# Fitting a nanobody to a polyhydroxyalkanoic acid system protein

The site on this polyhydroxyalkanoic acid system protein from Pseudomonadota poses a problem of mixed chemistry. Its β-strands expose isoleucine and methionine beside glutamate, lysine, serine and glycine. A binder has to cover the nonpolar patches while leaving the charged groups with partners or access to water.

Target sequence: MADLHILREHSLGFAAARKIAFQWAEQAEQDFDMECTYVEGEGLDEVIFKRSGVSGMLQVSDSKFELSAKLGFLLGAFKDKIEAEIVKNLDQLLKPKAAAKAGAKKK

Starting nanobody (VHH): EVQLVESGGGLVQAGGSLRLSCAASGSSFGIYFAGWYRQAPGKQRVVVASIIDDEQTQYSNSVKGRFTISRDNAKNTVYLQMNSLKPEDTAVYYCWLLFDNSKLYWGQGTQVTVSS

Predicted complex (target, then binder):
Amino acid sequence: MADLHILREHSLGFAAARKIAFQWAEQAEQDFDMECTYVEGEGLDEVIFKRSGVSGMLQVSDSKFELSAKLGFLLGAFKDKIEAEIVKNLDQLLKPKAAAKAGAKKK
Amino acid sequence: EVQLVESGGGLVQAGGSLRLSCAASGSSFGIYFAGWYRQAPGKQRVVVASIIDDEQTQYSNSVKGRFTISRDNAKNTVYLQMNSLKPEDTAVYYCWLLFDNSKLYWGQGTQVTVSS
């Protein structure tokens, strides 16, 4: 088994950050066949996610996104690739105005 | 089949303490992630605390500094130590456990009532 731990600090404010965490959960369900449970808290929201070979949690606060996951034996062999893809997806969601400007420059 | 047995709830005066336990039986798998959520009457279930392995804990701001989550892997048990209790902490407390086989289980809930 292998562990993933990804930390991304942000200064978006909690309201914007929790919207991103919800979008992340929706993408995980649609694109990666995850089962996700989203629970709100005071200053801390949690997404519990799981599928065959992967289980974990995304935690979002007013200052950071923190993802922790465990990979089963079969997926553990691809840990570096899975981690890179998760980092890429999370970074795309965390690029607030830069991603919007990049999209707007063509439309 | 896995069964979660919650205990330690009850009635306590403000400023008091309670320790909740959530013990898993019927599983040969270890716990990956665990936590406590709570639900007050007429409200949605909200985050209280979570623990990943023995080292990564997170708390809702409303309980930070007052509550401590912990676990005993040998007993497949998760604990919530609740100190300096307030009437606002009155709720049904639910444990959840995510096991090594990726199965997620919820406890039935234990009532905590904090009187002023």
């Amino acid at each position: 088994m292998a562990d993933l731990h990804i930390l991304r600090e942000h200064s978006l404010g909690f309201a914007a950050a929790r919207k991103i965490a919800f979008q992340w959960a929706e993408q995980a369900e649609q694109d990666f066949d995850m089962e996700c449970t989203y629970v709100e808290g005071e200053g801390l929201d949690e997404v519990i996610f799981k599928r065959s070979g992967v289980s974990g949690m995304l935690q979002v606060s007013d200052s950071k996104f923190e993802l922790s996951a465990k990979l089963g034996f079969l997926l553990g062999a691809f840990k570096d690739k899975i981690e890179a893809e998760i980092v890429k997806n999370l970074d795309q969601l965390l690029k607030p105005k830069a991603a919007a400007k990049a999209g707007a420059k063509k439309k | 089949e896995v069964q979660l047995v919650e205990s330690g709830g009850g009635l306590v005066q403000a400023g008091g303490s309670l320790r909740l336990s959530c013990a898993a039986s019927g599983s040969s798998f270890g716990i990956y992630f665990a936590g406590w959520y709570r639900q007050a009457p007429g409200k949605q279930r909200v985050v209280v605390a979570s623990i990943i392995d023995d080292e990564q804990t997170q708390y809702s701001n409303s309980v930070k500094g007052r509550f401590t989550i912990s676990r005993d892997n040998a007993k497949n048990t998760v604990y919530l130590q609740m100190n300096s209790l307030k009437p606002e902490d009155t709720a049904v407390y639910y444990c959840w456990l995510l096991f090594d086989n990726s199965k997620l289980y919820w406890g039935q809930g234990t009532q905590v009532t904090v009187s002023s």

All structures and binding effects here come from computation, and none has been measured. Numbering runs sequentially along each chain and follows no antibody scheme.

In the starting model, the nanobody's framework residues Tyr37 and Val47 lie against the target stretch from Val39 to Ile48. CDR2 supplies hydrogen bonds, while CDR1 and CDR3 supply aromatic and aliphatic packing. Each mutant is built on and compared with the reference, the best design so far. Substitutions are always in the nanobody.

## Phe33→Trp and Leu98→Gln

With Phe33→Trp in CDR1 and Leu98→Gln in CDR3, predicted affinity is much lower. Trp33 keeps the phenylalanine's contacts with target Gly56 and Ser68 but loses Ala69. Gln98 only grazes target Ser55, where leucine packed, and the nanobody's Leu104 leaves target Lys50. Looser packing may explain the drop, though neither substitution is isolated.

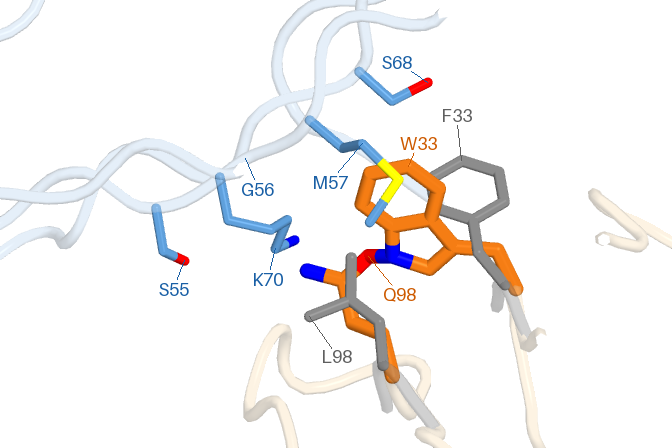
Phe33→Trp and Leu98→Gln near target Ser55, Gly56 and Ser68, with the old binder laid onto the new pose, old side chains gray, new ones orange and target residues blue. Here and below, any dashes link polar atoms that lie close in one sampled model; some don't hold up in repeat predictions, and the text doesn't count them.

## Gln58→Ser

Gln58→Ser in CDR2 gives higher predicted affinity. Glutamine packed against target Leu44 and Gln59 and hydrogen-bonded to Glu66. Serine gives these up for a hydrogen bond to target Gln59. A short side chain has less freedom to lose on binding, which may make its bond the better bargain. This mutant becomes the reference.

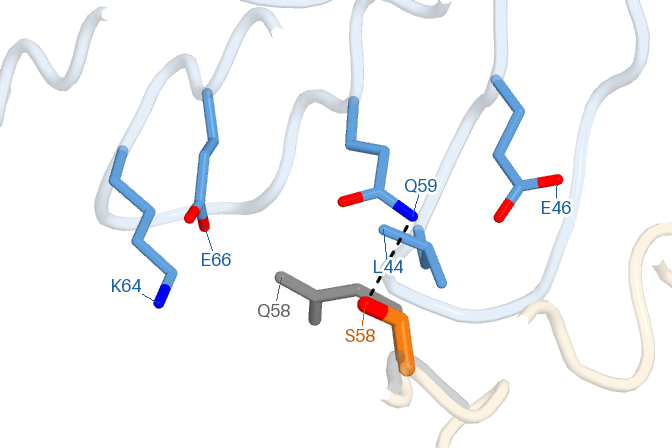
Gln58→Ser with target Leu44, Gln59 and Glu66.

## Phe33→Tyr and Leu98→Tyr

Placing tyrosine at both CDR1 position 33 and CDR3 position 98 lowers predicted affinity sharply. The mutant has no reliable docked arrangement, so its contacts cannot be read. Phe33 and Leu98 lay close against the target around Gly56 and Ser55, respectively, where extra bulk or a buried hydroxyl could be hard to accommodate.

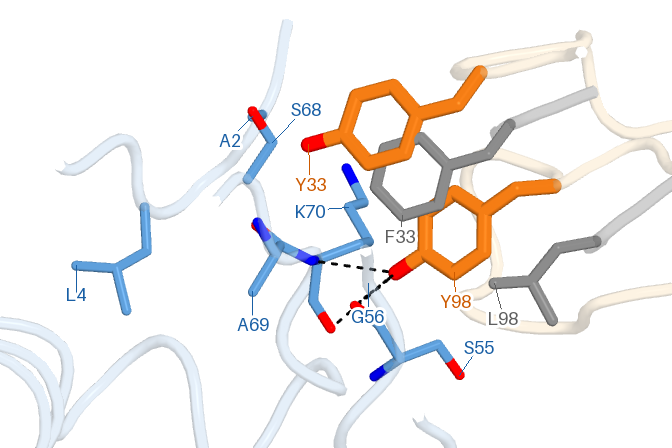
Phe33→Tyr and Leu98→Tyr with target Ser55, Gly56, Ser68 and Ala69.

## Tyr32→Phe and Ser102→Gly

Predicted affinity is about the same with Tyr32→Phe in CDR1 and Ser102→Gly in CDR3. Phe32 adds target Ala2 and Ala69 to the tyrosine's contacts with Met1 and Lys70, while position 102 stays at the fringe. The nanobody's Asp100 gains a salt bridge to target Lys70, but Phe33 loses Ala69 and Lys70. Gains and losses seem to cancel, and the reference stays.

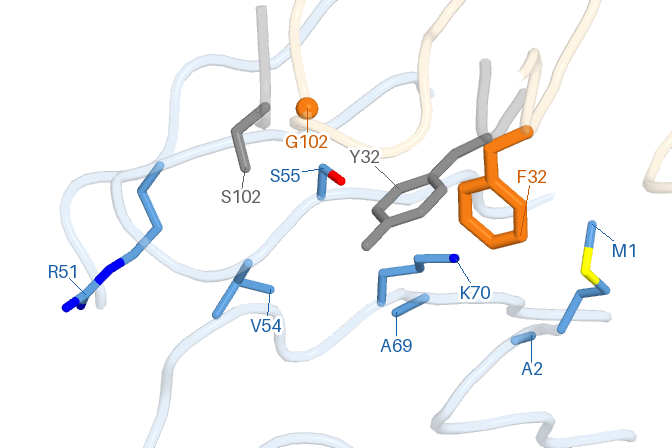
Tyr32→Phe and Ser102→Gly with target Met1, Ala2, Ser55 and Lys70.

## Ser50→Asn and Leu98→Asn

Ser50→Asn in CDR2, paired with Leu98→Asn in CDR3, leaves predicted affinity far lower. The complex is too uncertain to show new contacts. Ser50 hydrogen-bonded to target Glu46 and Gln59 beside Met57, and a larger amide may not fit that geometry. Asn98 also removes a nonpolar side chain from beside target Ser55, so either change could be responsible.

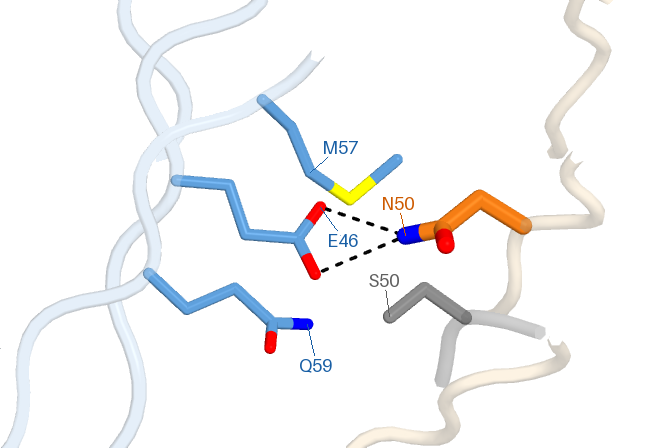
Ser50→Asn with target Glu46, Met57 and Gln59.

## Tyr32→Phe, Phe99→Tyr, Asn101→Asp and Lys103→Gly

Tyr32→Phe in CDR1, together with Phe99→Tyr, Asn101→Asp and Lys103→Gly in CDR3, raises predicted affinity. Phe32 adds target Ala2 to Met1 and Lys70. The CDR3 positions had no stable contacts, and even now Tyr99 only brushes target Ser55 and Gly103 only brushes Lys50.

Their neighbors pack more fully, with Leu98 reaching target Lys50 and Gly56, and Phe33 reaching Ser55. A more negative loop may also suit a surface bearing Lys50 and Lys70. The credit cannot be divided, and the whole set enters the reference.

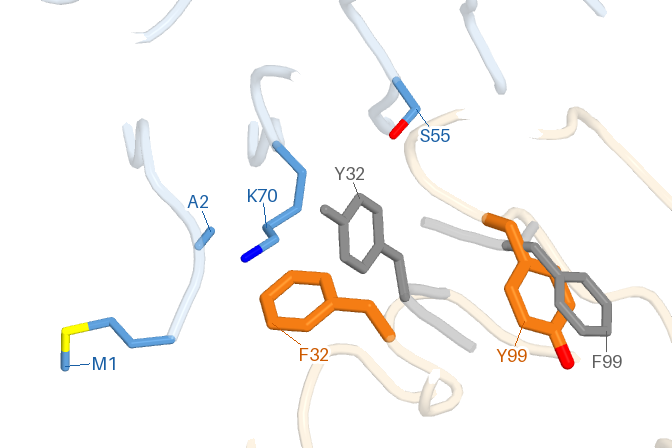
Tyr32→Phe and Phe99→Tyr with target Met1, Ala2, Ser55 and Lys70.

## Phe33→Trp, Ser58→Tyr, Gly103→Phe and Leu104→Phe

Predicted affinity is lower with Phe33→Trp in CDR1, Ser58→Tyr in CDR2, and Gly103→Phe and Leu104→Phe in CDR3. Trp33 gains target Ala2 but loses Ser55, Met57 and Lys70. Tyr58 trades the hydrogen bond to target Gln59 for one to Glu66, resembling the original glutamine. Phe104 keeps target Ile48 but loses Lys50, and Phe103 hardly engages. The larger rings apparently fit this surface less well.

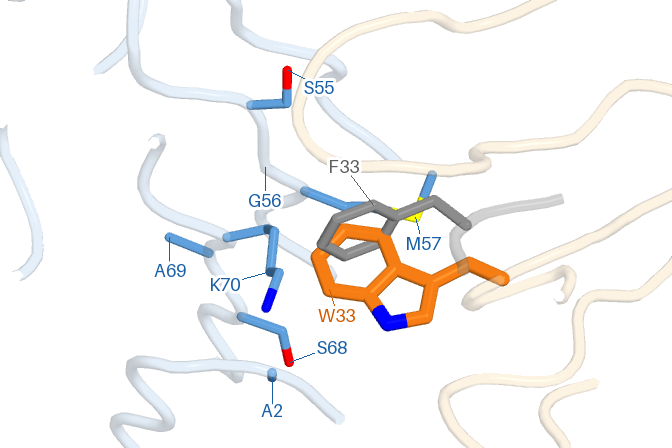
Phe33→Trp with target Ala2, Gly56, Ser68 and Ala69.

## Gly30→Ser

Gly30→Ser in CDR1 leaves predicted affinity essentially unchanged. Neither residue holds a contact with the target, so the added hydroxyl has no partner there. The reference keeps glycine.

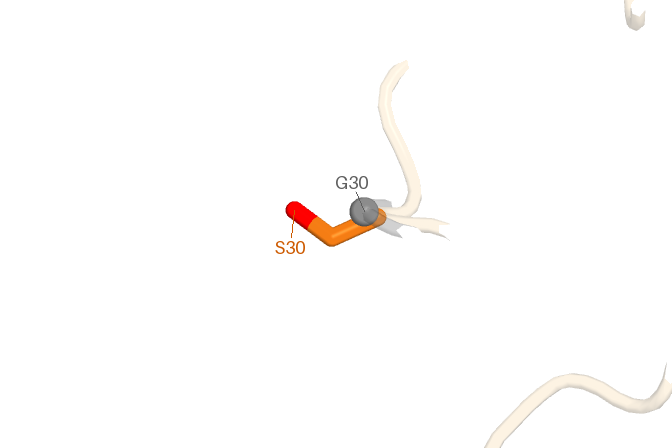
Gly30→Ser, with no target residue close enough to be drawn.

## Gln56→Tyr, Tyr59→Phe, Leu98→His and Leu104→Tyr

Combining Gln56→Tyr and Tyr59→Phe in CDR2 with Leu98→His and Leu104→Tyr in CDR3 lowers predicted affinity. Position 56 exchanges a hydrogen bond to target Glu66 for packing on His5, and position 59 remains marginal. Tyr104 keeps its packing and adds hydrogen bonds to the target backbone at Phe49 and Gly56. His98 bonds to target Ser55 but abandons leucine's packing across Ile48, Lys50, Ser55 and Gly56. The new bonds may not repay that loss.

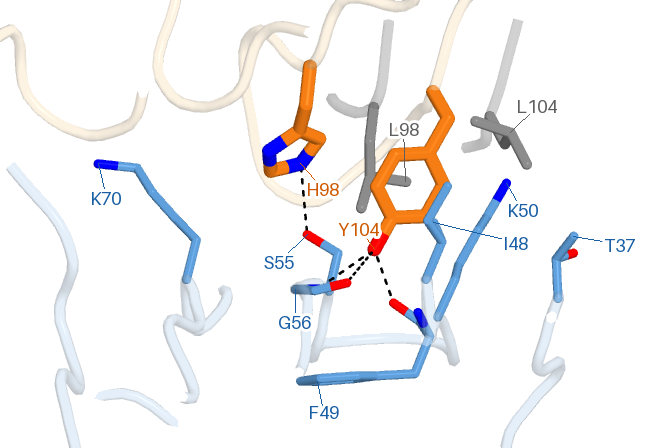
Leu104→Tyr and Leu98→His with target Ile48, Phe49, Lys50, Ser55 and Gly56.

## Phe33→Thr

For Phe33→Thr in CDR1, predicted affinity holds about level. The ring spanned target Ser55 to Met57 and Ser68 to Lys70, whereas threonine touches only Met57. Neighboring Phe32 takes over target Ser55 and Ser68, and Phe29 reaches target Phe73. CDR1 seems able to compensate, so a residue with broad contacts need not be essential. Phe33 stays in the reference.

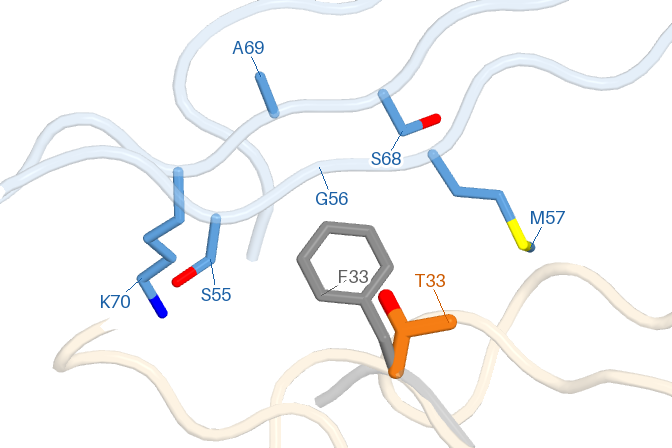
Phe33→Thr with target Ser55, Met57, Ser68 and Lys70.

## Leu98→Lys

Leu98→Lys in CDR3 is enough on its own to make predicted affinity much lower. Lysine touches and hydrogen-bonds to target Ser55 but loses Ile48, Lys50 and Gly56, and it brings a positive charge near target Lys50 and Lys70. Glutamine, tyrosine, asparagine and histidine here also appeared in mutants with lower predicted affinity. The simplest shared explanation is that this spot needs a compact nonpolar side chain.

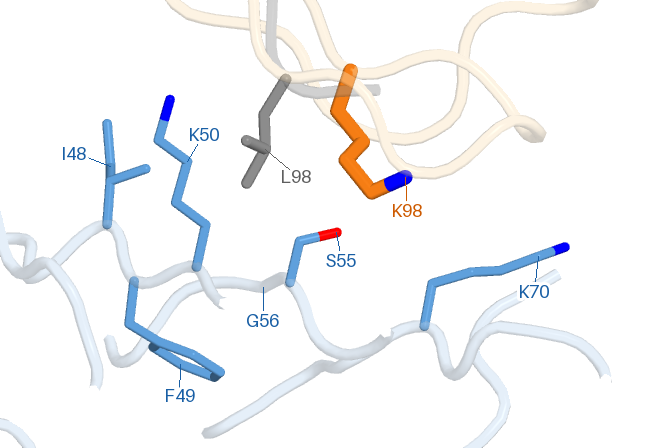
Leu98→Lys with target Ile48, Lys50, Ser55 and Gly56.

## Phe32→Tyr and Ser58→Gly

Phe32→Tyr in CDR1 and Ser58→Gly in CDR2 together give lower predicted affinity. Tyr32 keeps target Lys70 but releases Met1 and Ala2. Glycine cannot make serine's side-chain hydrogen bond to target Gln59, and framework Tyr37 loses its bond to target Glu46. Although the pair is not separated, the result suggests that position 58 needs its hydroxyl as well as small size.

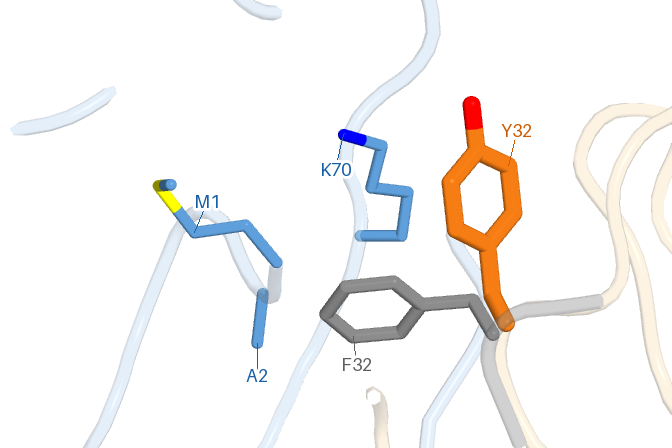
Phe32→Tyr with target Met1, Ala2 and Lys70.

## Trp96→Ile

Predicted affinity shows no clear change with Trp96→Ile in CDR3. Tryptophan covered target Ile48 and Met57, while isoleucine makes only glancing contact with Ile48. In CDR1, Phe32 takes over target Ser55 and Gly56 from Phe33. The contacts do not clearly explain why losing the large ring costs so little. The reference retains Trp96.

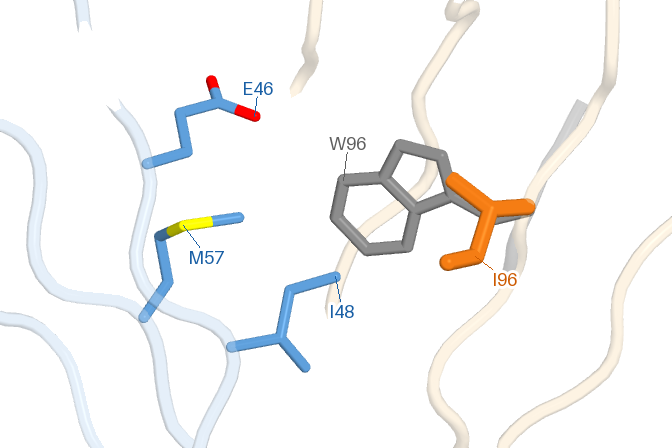
Trp96→Ile with target Glu46, Ile48 and Met57.

## Phe32→Ile, Ser50→Arg, Gln56→His and Leu104→Met

The mutant carrying Phe32→Ile in CDR1, Ser50→Arg and Gln56→His in CDR2, and Leu104→Met in CDR3 has far lower predicted affinity. Arg50 forms a salt bridge with target Glu46 and still bonds to Gln59, and Met104 preserves leucine's contacts. However, Ile32 keeps only target Lys70, His56 loses the bond to target Glu66, and framework Tyr37 comes off target Ile48. Fitting arginine into a serine's space may disturb the surrounding packing, though the other substitutions could contribute.

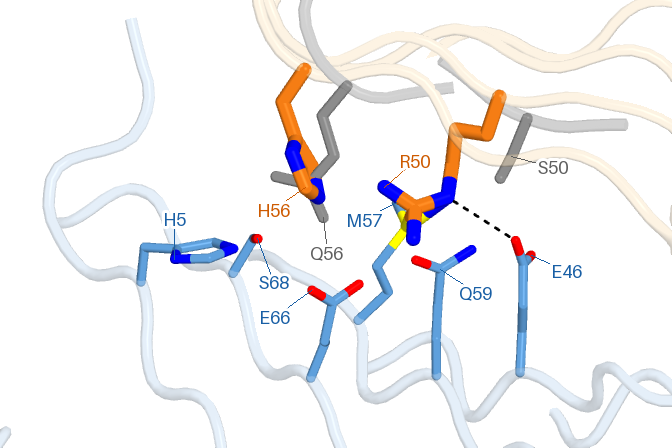
Ser50→Arg and Gln56→His with target His5, Glu46, Gln59 and Glu66.

## Phe33→Gln, Trp96→Met, Gly103→Gln and Leu104→His

Predicted affinity falls with Phe33→Gln in CDR1 plus Trp96→Met, Gly103→Gln and Leu104→His in CDR3. Gln33 only skims target Gly56 and Met57, and Met96 keeps Ile48 but loses Met57. Positions 103 and 104 retain their partners, yet the unchanged Leu98 loses target Lys50 and Gly56. The rings at 33 and 96 could each be replaced alone, so losing both, or disturbing Leu98, may be the cost.

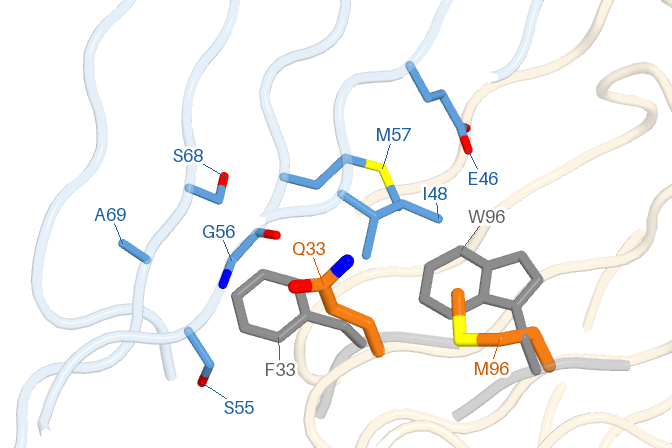
Phe33→Gln and Trp96→Met with target Ile48, Gly56 and Met57.

## Ser50→Tyr

Ser50→Tyr in CDR2 makes predicted affinity much lower. No dependable binding geometry emerges for this mutant. Tyrosine retains a hydroxyl but carries it far from where serine bonded to target Glu46 and Gln59. Together with the asparagine and arginine mutants, this single substitution suggests that position 50 has very little room.

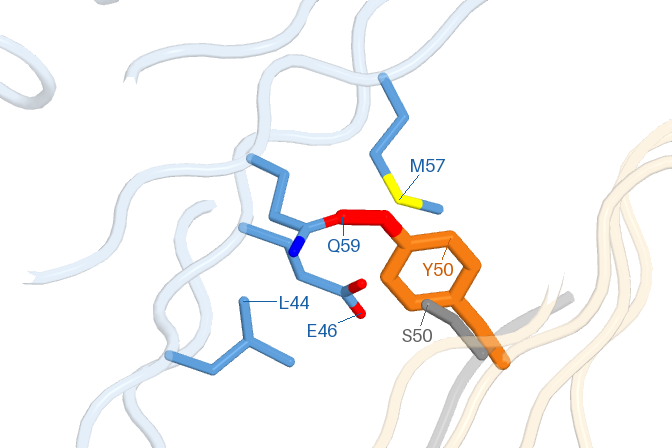
Ser50→Tyr with target Leu44, Glu46, Met57 and Gln59.

## Ala34→Met and Ser102→Gly

With Ala34→Met in CDR1 and Ser102→Gly in CDR3, predicted affinity is higher. Position 34 has no stable target contact before or after, and Gly102 only comes lightly against target Lys50, Arg51, Val54 and Ser55. Phe32 leaves target Met1 for Ser55, Ser68 and Ala69, while Phe33 releases Ser55 and Gly56.

The benefit is probably indirect, with methionine perhaps reseating CDR1 and glycine letting CDR3 turn closer. Ser102→Gly was earlier part of a neutral pair, so it cannot take the credit alone. Both substitutions join the reference.

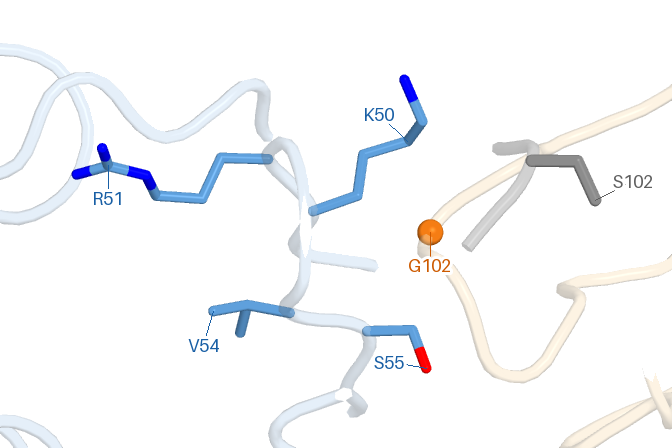
Ser102→Gly near target Lys50, Arg51, Val54 and Ser55, with the old binder laid onto the new pose.

## Phe29→Tyr, Ser50→Ile, Asp100→Asn and Gly102→Asp

Phe29→Tyr in CDR1, Ser50→Ile in CDR2, and Asp100→Asn and Gly102→Asp in CDR3 result in lower predicted affinity. Tyr29 loses target Phe73. Ile50 packs against target Glu46, Met57 and Gln59 but cannot replace serine's hydrogen bonds. Asn100 bonds to target Ser55 but lacks aspartate's salt bridge to Lys70, and Asp102 merely grazes Lys50. Any of these losses could matter, and the reference stands.

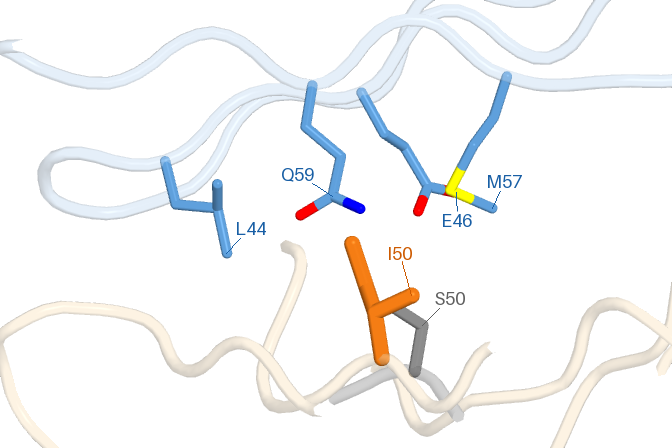
Ser50→Ile with target Glu46, Met57 and Gln59.

## The best design

The best design carries Tyr32→Phe, Ala34→Met, Gln58→Ser, Phe99→Tyr, Asn101→Asp, Ser102→Gly and Lys103→Gly. Its predicted affinity is much higher than that of the starting nanobody, and its interface is modelled with confidence.

Final sequence: EVQLVESGGGLVQAGGSLRLSCAASGSSFGIFFMGWYRQAPGKQRVVVASIIDDEQTSYSNSVKGRFTISRDNAKNTVYLQMNSLKPEDTAVYYCWLLYDDGGLYWGQGTQVTVSS

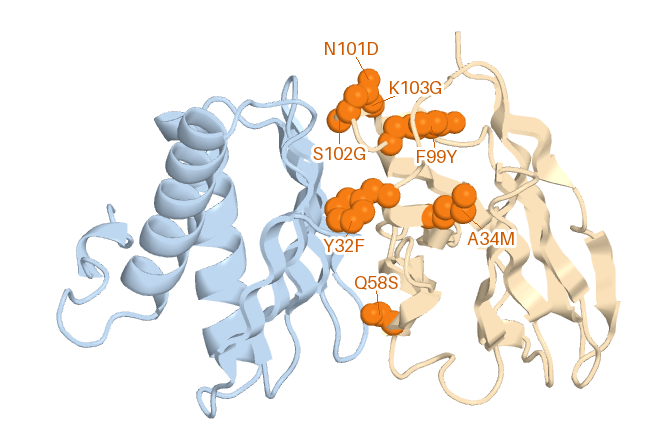
The whole final complex, with the target pale blue, the binder pale orange and the side chains that differ from the start as orange spheres.

## What this target wants from a binder

The predictions favor small hydroxyl side chains in CDR2, with Ser50 bonding to target Glu46 and Gln59, and Ser58 to Gln59. They also favor a compact nonpolar residue at 98, where leucine covers target Ile48, Ser55 and Gly56. These preferences have the firmest support, because each position was changed alone.

Around that core, the model has Leu104 against target Ile48 and Lys50, and Phe32 across target Ala2, Ser55 and Ser68 to Lys70. Asp53 and Asp100 pair with target Lys70, and the CDR3 backbone at 99 to 101 bonds to target Ser55 and Gly53. Glycines at 102 and 103 and methionine at 34 are favored only as parts of combinations. Framework Tyr37, Val47 and Asn61 hold the target stretch from Val39 to Ile48, although their replacement is untested. Positions 33 and 96 each tolerate a smaller residue, threonine and isoleucine respectively.

The predictions argue against enlarging position 50, putting polar or charged groups at 98, and adding aromatic bulk at several positions at once. A new hydrogen bond or salt bridge is not enough to raise predicted affinity when the packing around it is lost.